The target is a bacterial hydrolase.

Target sequence: MKAHRLVLGPLAENGYLVETPQGAVLIDPGDEPEKILALLAQRGLTPKAILLTHAHFDHVGAVAPLVAAYGLPVYLHPLDLPLYERAGEVAAAWGFAIPKPPLPVEPLAEGMELFGLKVLHLPGHSPGHVAFLDPVGQAVYSGDLLFRGSIGRYDLPGSEREALFASLKRLLSLPPETQVLPGHGPPTTLALEARTNPFLTGLEWEA

Starting minibinder sequence: MSEKEKQRNVRIGLRLAAEEAGIPEEELKEELKKQKNIADALKYLAKKGLLYKFLPSVAYFIESVKSQ

Here is the predicted structure of the unmutated complex.
Amino acid sequence: MKAHRLVLGPLAENGYLVETPQGAVLIDPGDEPEKILALLAQRGLTPKAILLTHAHFDHVGAVAPLVAAYGLPVYLHPLDLPLYERAGEVAAAWGFAIPKPPLPVEPLAEGMELFGLKVLHLPGHSPGHVAFLDPVGQAVYSGDLLFRGSIGRYDLPGSEREALFASLKRLLSLPPETQVLPGHGPPTTLALEARTNPFLTGLEWEA
Amino acid sequence: MSEKEKQRNVRIGLRLAAEEAGIPEEELKEELKKQKNIADALKYLAKKGLLYKFLPSVAYFIESVKSQ
Repeated sequence: MKAHRLVLGPLAENGYLVETPQGAVLIDPGDEPEKILALLAQRGLTPKAILLTHAHFDHVGAVAPLVAAYGLPVYLHPLDLPLYERAGEVAAAWGFAIPKPPLPVEPLAEGMELFGLKVLHLPGHSPGHVAFLDPVGQAVYSGDLLFRGSIGRYDLPGSEREALFASLKRLLSLPPETQVLPGHGPPTTLALEARTNPFLTGLEWEA
Repeated sequence: MSEKEKQRNVRIGLRLAAEEAGIPEEELKEELKKQKNIADALKYLAKKGLLYKFLPSVAYFIESVKSQ
């Protein structure tokens, strides 16, 4: 698959336009719908779906305008539905603003396959957090689980520390050459993070 | 999250962000103290490409500097 990374919104969230064998999909269209629309036009692509790793407000801010423009199905794990429904309210409480993401959403589940991507339920950062695995391309859209040199926060409502570290362990069990396409920051690999990430190399495990 | 874990996460995040920014840790702390509120601090870190380094403890760090 061919992935186009977009750095979106005031929190520098990564959205992805992914060209799959079954059509183009948008992963975590966090903000700036005009920038997303411009990339789609530049590539001559019509998106088939929106896939959400989780429903924190910085990952869903362009969902409403994209659904309005294209009539797209939106895929989300059901355990993040409360976060999704309150995303506008939560954004406002932090001093940000997004359009309310629309209902209904289509349910994601562990082991589900869509657009050549495999869904991994990897909770802890949020209850319904998933990653999208591209097994052919050897890449994972990891959302806010793992970053280059860092990990997702686990101090928000609905976060759970033990689940997060179990999910990190599970993610790191994938082939070490797997490219990580995170929700923030630059791409990395599982091998690099296993070797160098200070939140993984022993400092975090004593708690 | 234990207090020990919170302090450890802040220390790691601050060190890595300061290294990435190429500035002393105390200078980065001073810049974050200048931010009006937590949202502006998050935007500052994001604009500098540093937010993802801080994510495990960003709210705890910002609360600690604003309690001054």

All structures and outcomes here come from calculation, and no affinity has been measured.

## Variant 1

What does p.Ala39Ile/p.Leu55Tyr/p.Pro56Trp do to the starting binder?

Prediction: It is strongly disfavored. Binder residue 39, in helix 3, moves from target Phe96 to Trp94. Tyr55, in helix 4, trades target Phe147 and His184 for Arg153, while Trp56, in the following loop, leaves Ile151 for Arg153 and Tyr154, keeping Phe199. The larger side chains may not fit the original sites, though no single mutation can be blamed.

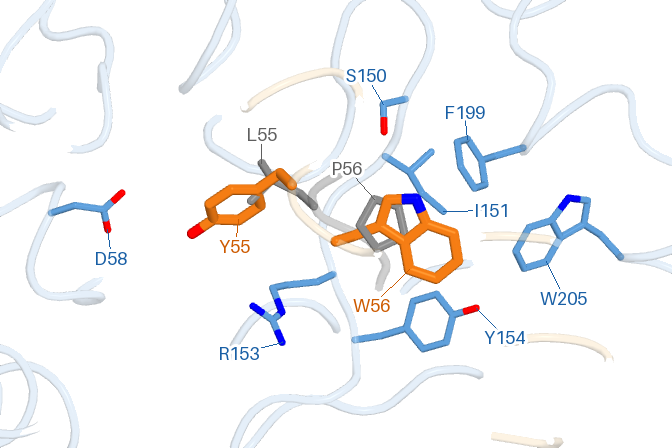
Binder p.Leu55Tyr/p.Pro56Trp near target Ile151, Arg153, Tyr154 and Phe199, with old side chains gray, new ones orange and target residues blue. The close-ups each come from a single predicted structure, whose polar contacts are dashed; the description keeps to bonds found in a majority of the models.

## Variant 2

How does p.Leu51Phe in helix 4 compare with the starting design?

Prediction: This is a poorer predicted binder. The ring keeps leucine's contact with target Leu11 and adds His184, but neighboring binder Tyr52 loses target Arg148. The extra bulk may nudge the helix out of place.

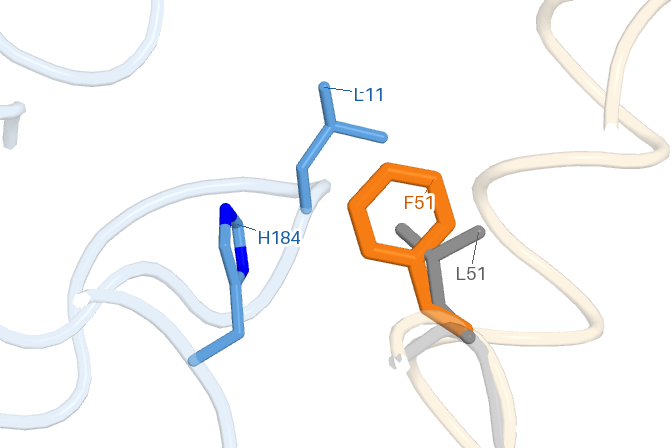
Binder p.Leu51Phe with target Leu11 and His184.

## Variant 3

What follows from reversing a charge in helix 1 with p.Glu5Arg?

Prediction: The calculation strongly disfavors it and finds no reliable bound arrangement. Binder Glu5 forms a salt bridge with target Arg161 and a hydrogen bond with Tyr154. Arginine would put one positive charge against another, a likely reason for the loss.

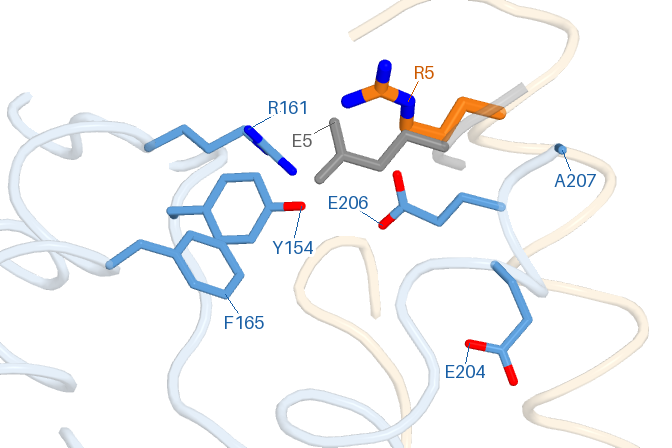
Binder p.Glu5Arg with target Tyr154 and Arg161.

## Variant 4

How does p.Ile38Ala/p.Lys43Arg/p.Lys53Tyr fare?

Prediction: It is a much poorer predicted binder. In helix 3, Ala38 only grazes target Trp94, which isoleucine rests against. Binder Arg43 keeps target Phe96 and hydrogen-bonds to the Gly95 backbone, but loses Pro10. Binder Tyr53, like the lysine it replaces, just brushes the target. Reduced nonpolar packing may outweigh the new bond.

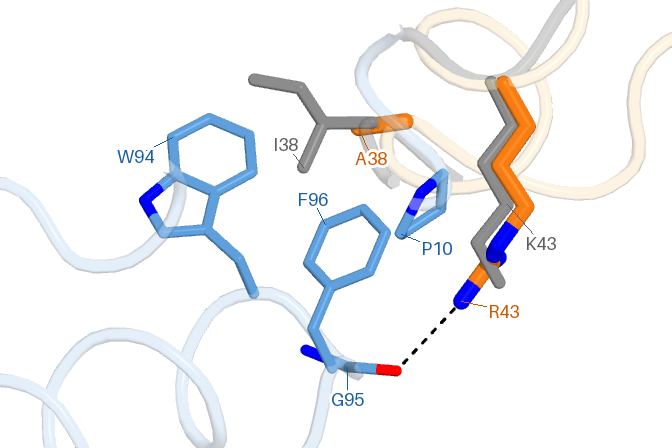
Binder p.Ile38Ala/p.Lys43Arg with target Pro10, Trp94, Gly95 and Phe96.

## Variant 5

What happens with p.Leu16Lys/p.Ala39Met/p.Leu55Pro?

Prediction: The combination is heavily disfavored, and its placement on the target is uncertain. The original binder residues all pack against target rings: Leu16 against Pro198, Ala39 against Phe96, and Leu55 against Phe147 and His184. Proline could distort helix 4, but the added charge or bulk elsewhere could also be responsible.

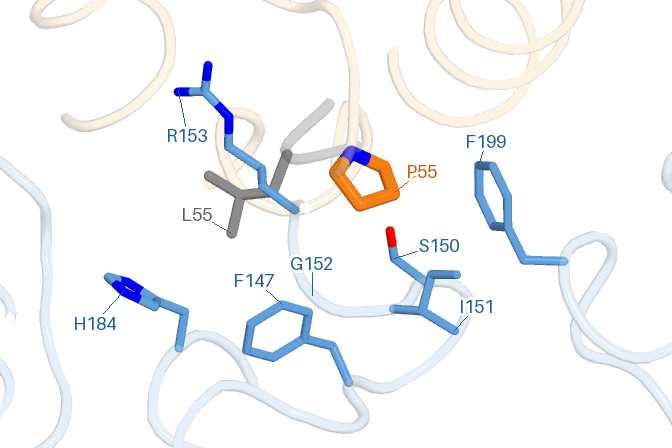
Binder p.Leu55Pro with target Phe147, Arg153 and His184.

## Variant 6

What is the effect of p.Tyr52Pro/p.Leu55Phe/p.Ala59Ser?

Prediction: This variant is favored and becomes the working design. Binder Pro52 gives up tyrosine's contacts with target Arg148, Gly185 and Pro186, but keeps Phe147, His184 and the backbone hydrogen bond to Ser150. Binder Phe55 meets target Phe147 and His184 as leucine does, now with an aromatic face. In helix 5, Ser59 hydrogen-bonds to target Arg153, which alanine hardly reaches. Binder Pro56 loses target Ile151. Ring packing and the new bond are plausible gains, but their shares cannot be separated.

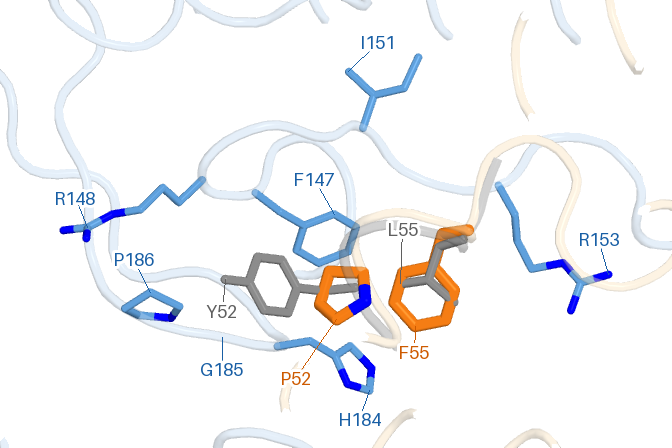
Binder p.Tyr52Pro/p.Leu55Phe with target Phe147, Arg148, Arg153 and His184.

## Variant 7

How does p.Leu16Gln in helix 1 compare with this working design?

Prediction: It is a better predicted binder, and the mutation is carried forward. Glutamine keeps leucine's contact with target Pro198 while also lying against Gly149 and hydrogen-bonding to its backbone. Binder Pro56 regains target Ile151. The amide probably suits this spot because it supplies a partner for the loop backbone, which leucine's side chain cannot do.

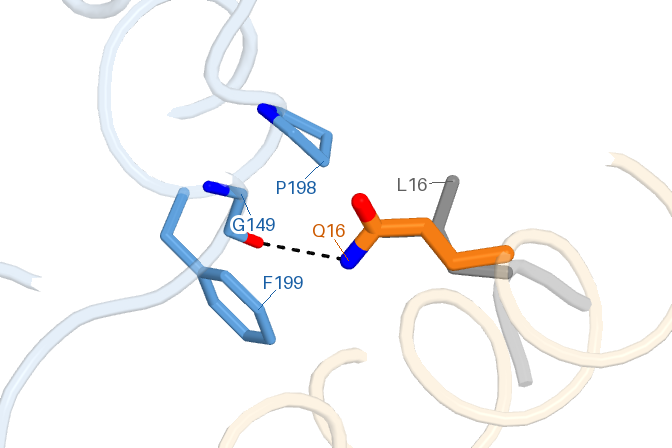
Binder p.Leu16Gln with target Gly149, Pro198 and Phe199.

## Variant 8

What does the calculation make of p.Arg8Lys/p.Pro52Ser/p.Val58Phe?

Prediction: It disfavors them by a wide margin. Binder Arg8 lies near the like-charged target Arg161, whereas Lys8 has no lasting contact. Binder Ser52 retains target Phe147 and the Ser150 backbone bond but loses His184, and Phe58 in helix 5 packs against Arg153, which valine only skims. Elsewhere, binder Leu42 loses target Trp94 and binder Gln16 stops packing against target Gly149. These losses may outweigh any relief of charge repulsion.

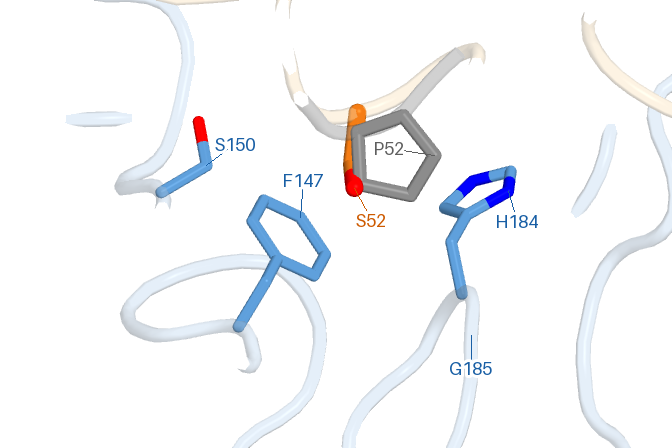
Binder p.Pro52Ser with target Phe147, Ser150 and His184.

## Variant 9

Where does p.Pro52Gln/p.Phe55Pro/p.Val58Leu leave the design?

Prediction: The result is a far poorer predicted binder. Binder residues 52 and 55 both lose target His184, although Pro55 picks up the stretch from Ser150 to Gly152. Binder Leu58 packs against target Arg153 and makes a backbone hydrogen bond to Asp155. The new contacts apparently do not make up for the lost ring packing or possible strain in helix 4.

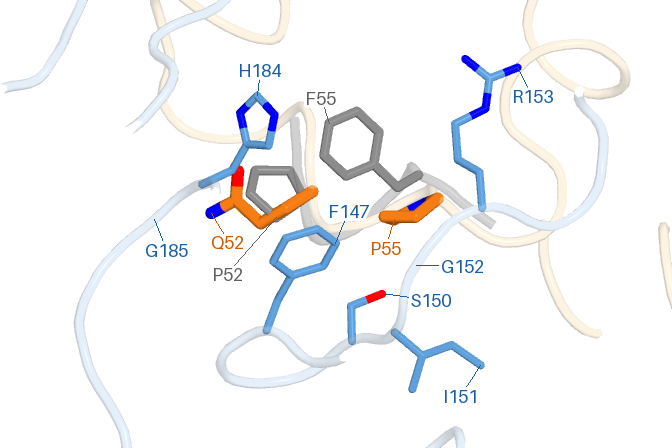
Binder p.Pro52Gln/p.Phe55Pro with target Phe147, Ser150, Arg153 and His184.

## Variant 10

What comes of p.Ile12Gln in helix 1?

Prediction: It is strongly disfavored. Both side chains touch target Pro198 and Phe199, so the contacts alone do not explain the drop. Unlike binder Gln16, this glutamine gains no hydrogen bond to the target, and an unpaired amide probably suits these nonpolar rings less well than isoleucine.

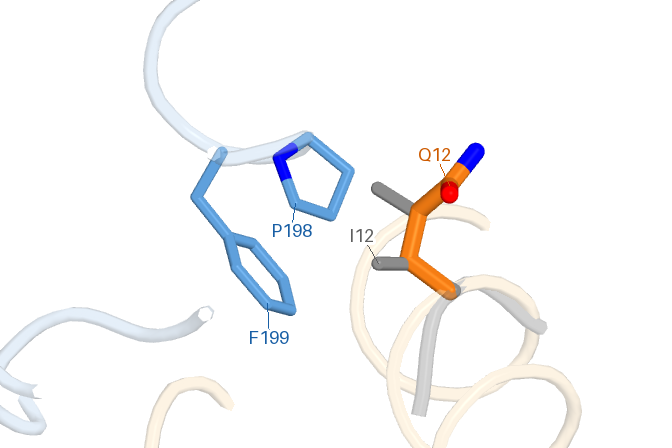
Binder p.Ile12Gln with target Pro198 and Phe199.

## Variant 11

How is p.Gln16Tyr/p.Leu42Ile/p.Ala46Ser judged?

Prediction: It is a much poorer predicted binder, with no dependable position on the target. The mutations remove the amide that bonds to target Gly149, reshape the side chain against Trp94 and Phe96, and add a hydroxyl where binder Ala46 meets target Leu11. Any of these could contribute.

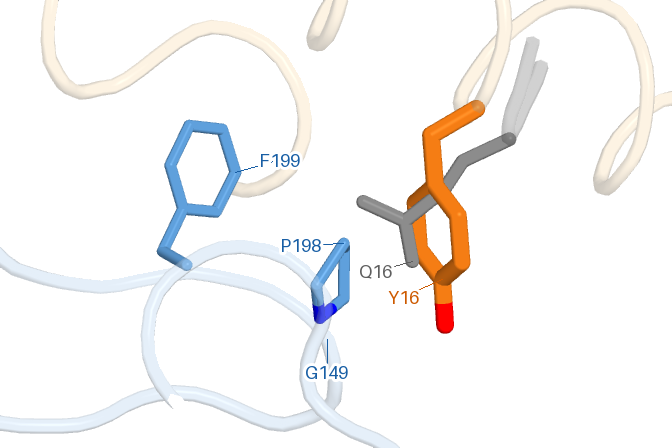
Binder p.Gln16Tyr with target Gly149, Pro198 and Phe199.

## Variant 12

What results from p.Met1Phe/p.Ala46Leu/p.Val58Ile?

Prediction: The calculation heavily disfavors the set and cannot place the binder with confidence. In the working design, Met1 rests on target Tyr154, Ala46 rests on target Leu11, and Val58 scarcely reaches target Arg153. Every replacement is bulkier, so crowding is possible, but the cause is unresolved.

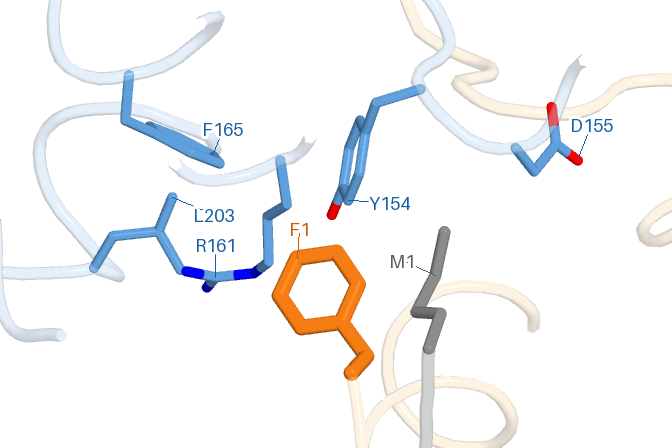
Binder p.Met1Phe, laid onto the working design's pose, with target Tyr154, Asp155 and Arg161.

## Variant 13

What does p.Pro56Tyr do in the loop after helix 4?

Prediction: It is disfavored by a large margin. Tyrosine keeps target Phe199 but exchanges Ile151 for Arg153, much as tryptophan does in variant 1. Since variant 6 is favored despite losing the Ile151 contact, that loss is unlikely to be the whole explanation. Proline's compact shape and backbone rigidity may matter more.

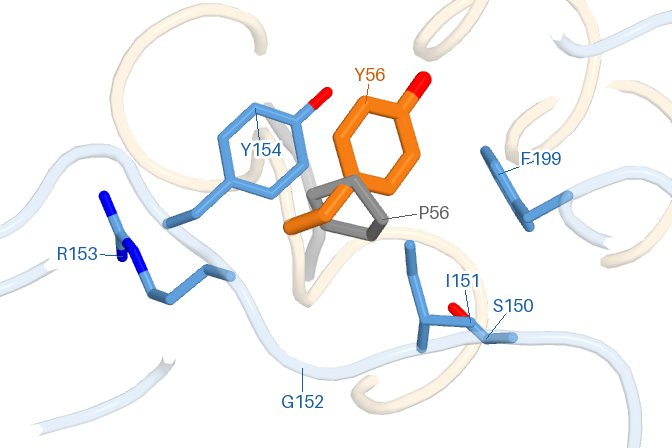
Binder p.Pro56Tyr with target Ile151, Arg153 and Phe199.

## Variant 14

How does shortening a helix 3 side chain with p.Leu42Val turn out?

Prediction: This gives a far poorer predicted binder. Leucine touches target Trp94 and Phe96, while valine leaves both and meets Leu11. Binder Gln16 also loses its packing against target Gly149. Valine probably lacks the reach to cover the aromatic pair, and it is less suited to helices.

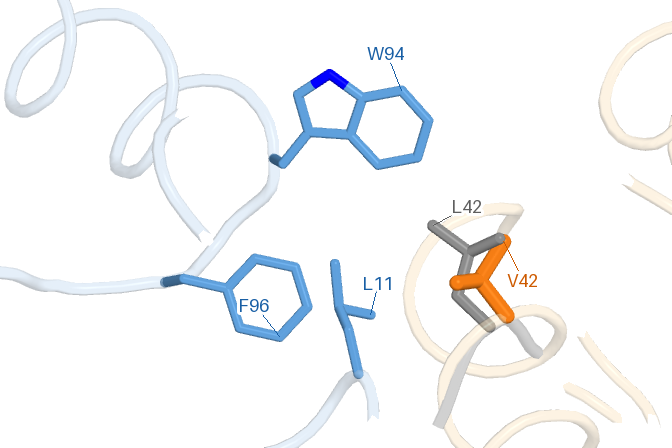
Binder p.Leu42Val with target Leu11, Trp94 and Phe96.

## Variant 15

What about the neighboring mutation, p.Lys43Tyr?

Prediction: The calculation disfavors it. Lysine packs against target Pro10 and Phe96, but tyrosine keeps only Pro10, while binder Leu42 gains target Leu11. Lysine's flexible hydrocarbon stem may fit between the target rings better than a rigid aromatic group.

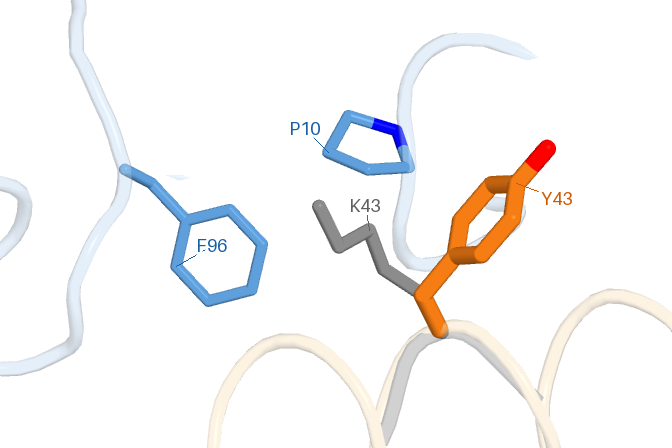
Binder p.Lys43Tyr with target Pro10 and Phe96.

## Variant 16

How does the isomer swap p.Leu51Ile in helix 4 fare?

Prediction: It is a much poorer predicted binder. Leucine sits against target Leu11, whereas isoleucine makes only glancing contact, and binder Gln16 no longer packs against target Gly149. Since phenylalanine here is also disfavored, leucine's shape seems to matter beyond simply being nonpolar.

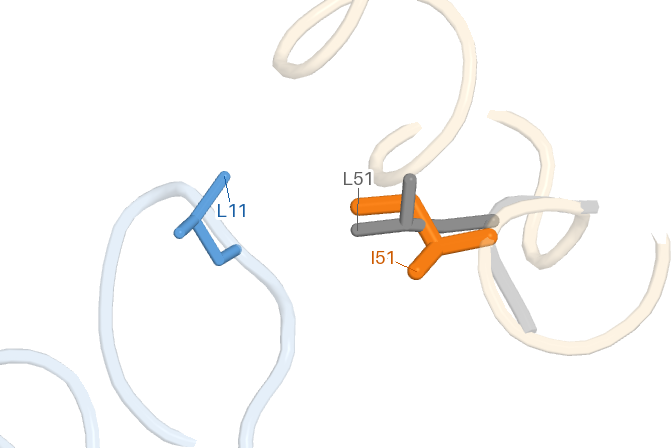
Binder p.Leu51Ile with target Leu11.

## What the predictions favor

The best design is variant 7, which carries p.Leu16Gln/p.Tyr52Pro/p.Leu55Phe/p.Ala59Ser. It is a far better predicted binder than the start, with a confidently modelled interface.

Final sequence: MSEKEKQRNVRIGLRQAAEEAGIPEEELKEELKKQKNIADALKYLAKKGLLPKFFPSVSYFIESVKSQ

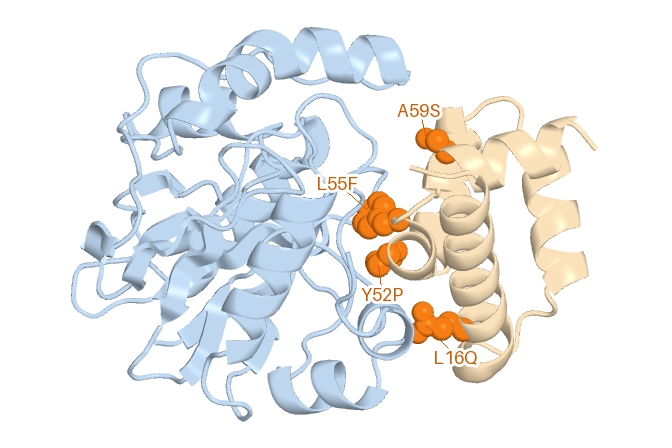
The final complex, with the target pale blue, the binder pale orange and side chains that differ from the start as orange spheres.

Along helix 1, the predictions favor an acidic Glu5 facing target Arg161 and Tyr154, a nonpolar Ile12 against Pro198 and Phe199, and an amide at position 16 for the Gly149 backbone. Further along the binder, they favor Leu42 against target Trp94 and Phe96, flexible Lys43 against Pro10 and Phe96, Leu51 against Leu11, and compact Pro56 against Ile151 and Phe199. Each of these choices is supported by a single-mutation comparison.

Binder Pro52 and Phe55 against target Phe147 and His184, with the Ser59 hydroxyl bonding to Arg153, are favored as a group. Binder Ile38, Ala39 and Ala46 add nonpolar contacts but are changed only in combinations, so their individual needs are less certain.

The predictions argue against a positive charge at binder position 5, an unpaired amide at 12, beta-branched replacements for Leu42 or Leu51, and aromatic rings at 43, 51 or 56. Proline at 55 appears only in disfavored combinations. Overall, they favor closely fitted nonpolar side chains, with polar groups placed where the target offers a partner.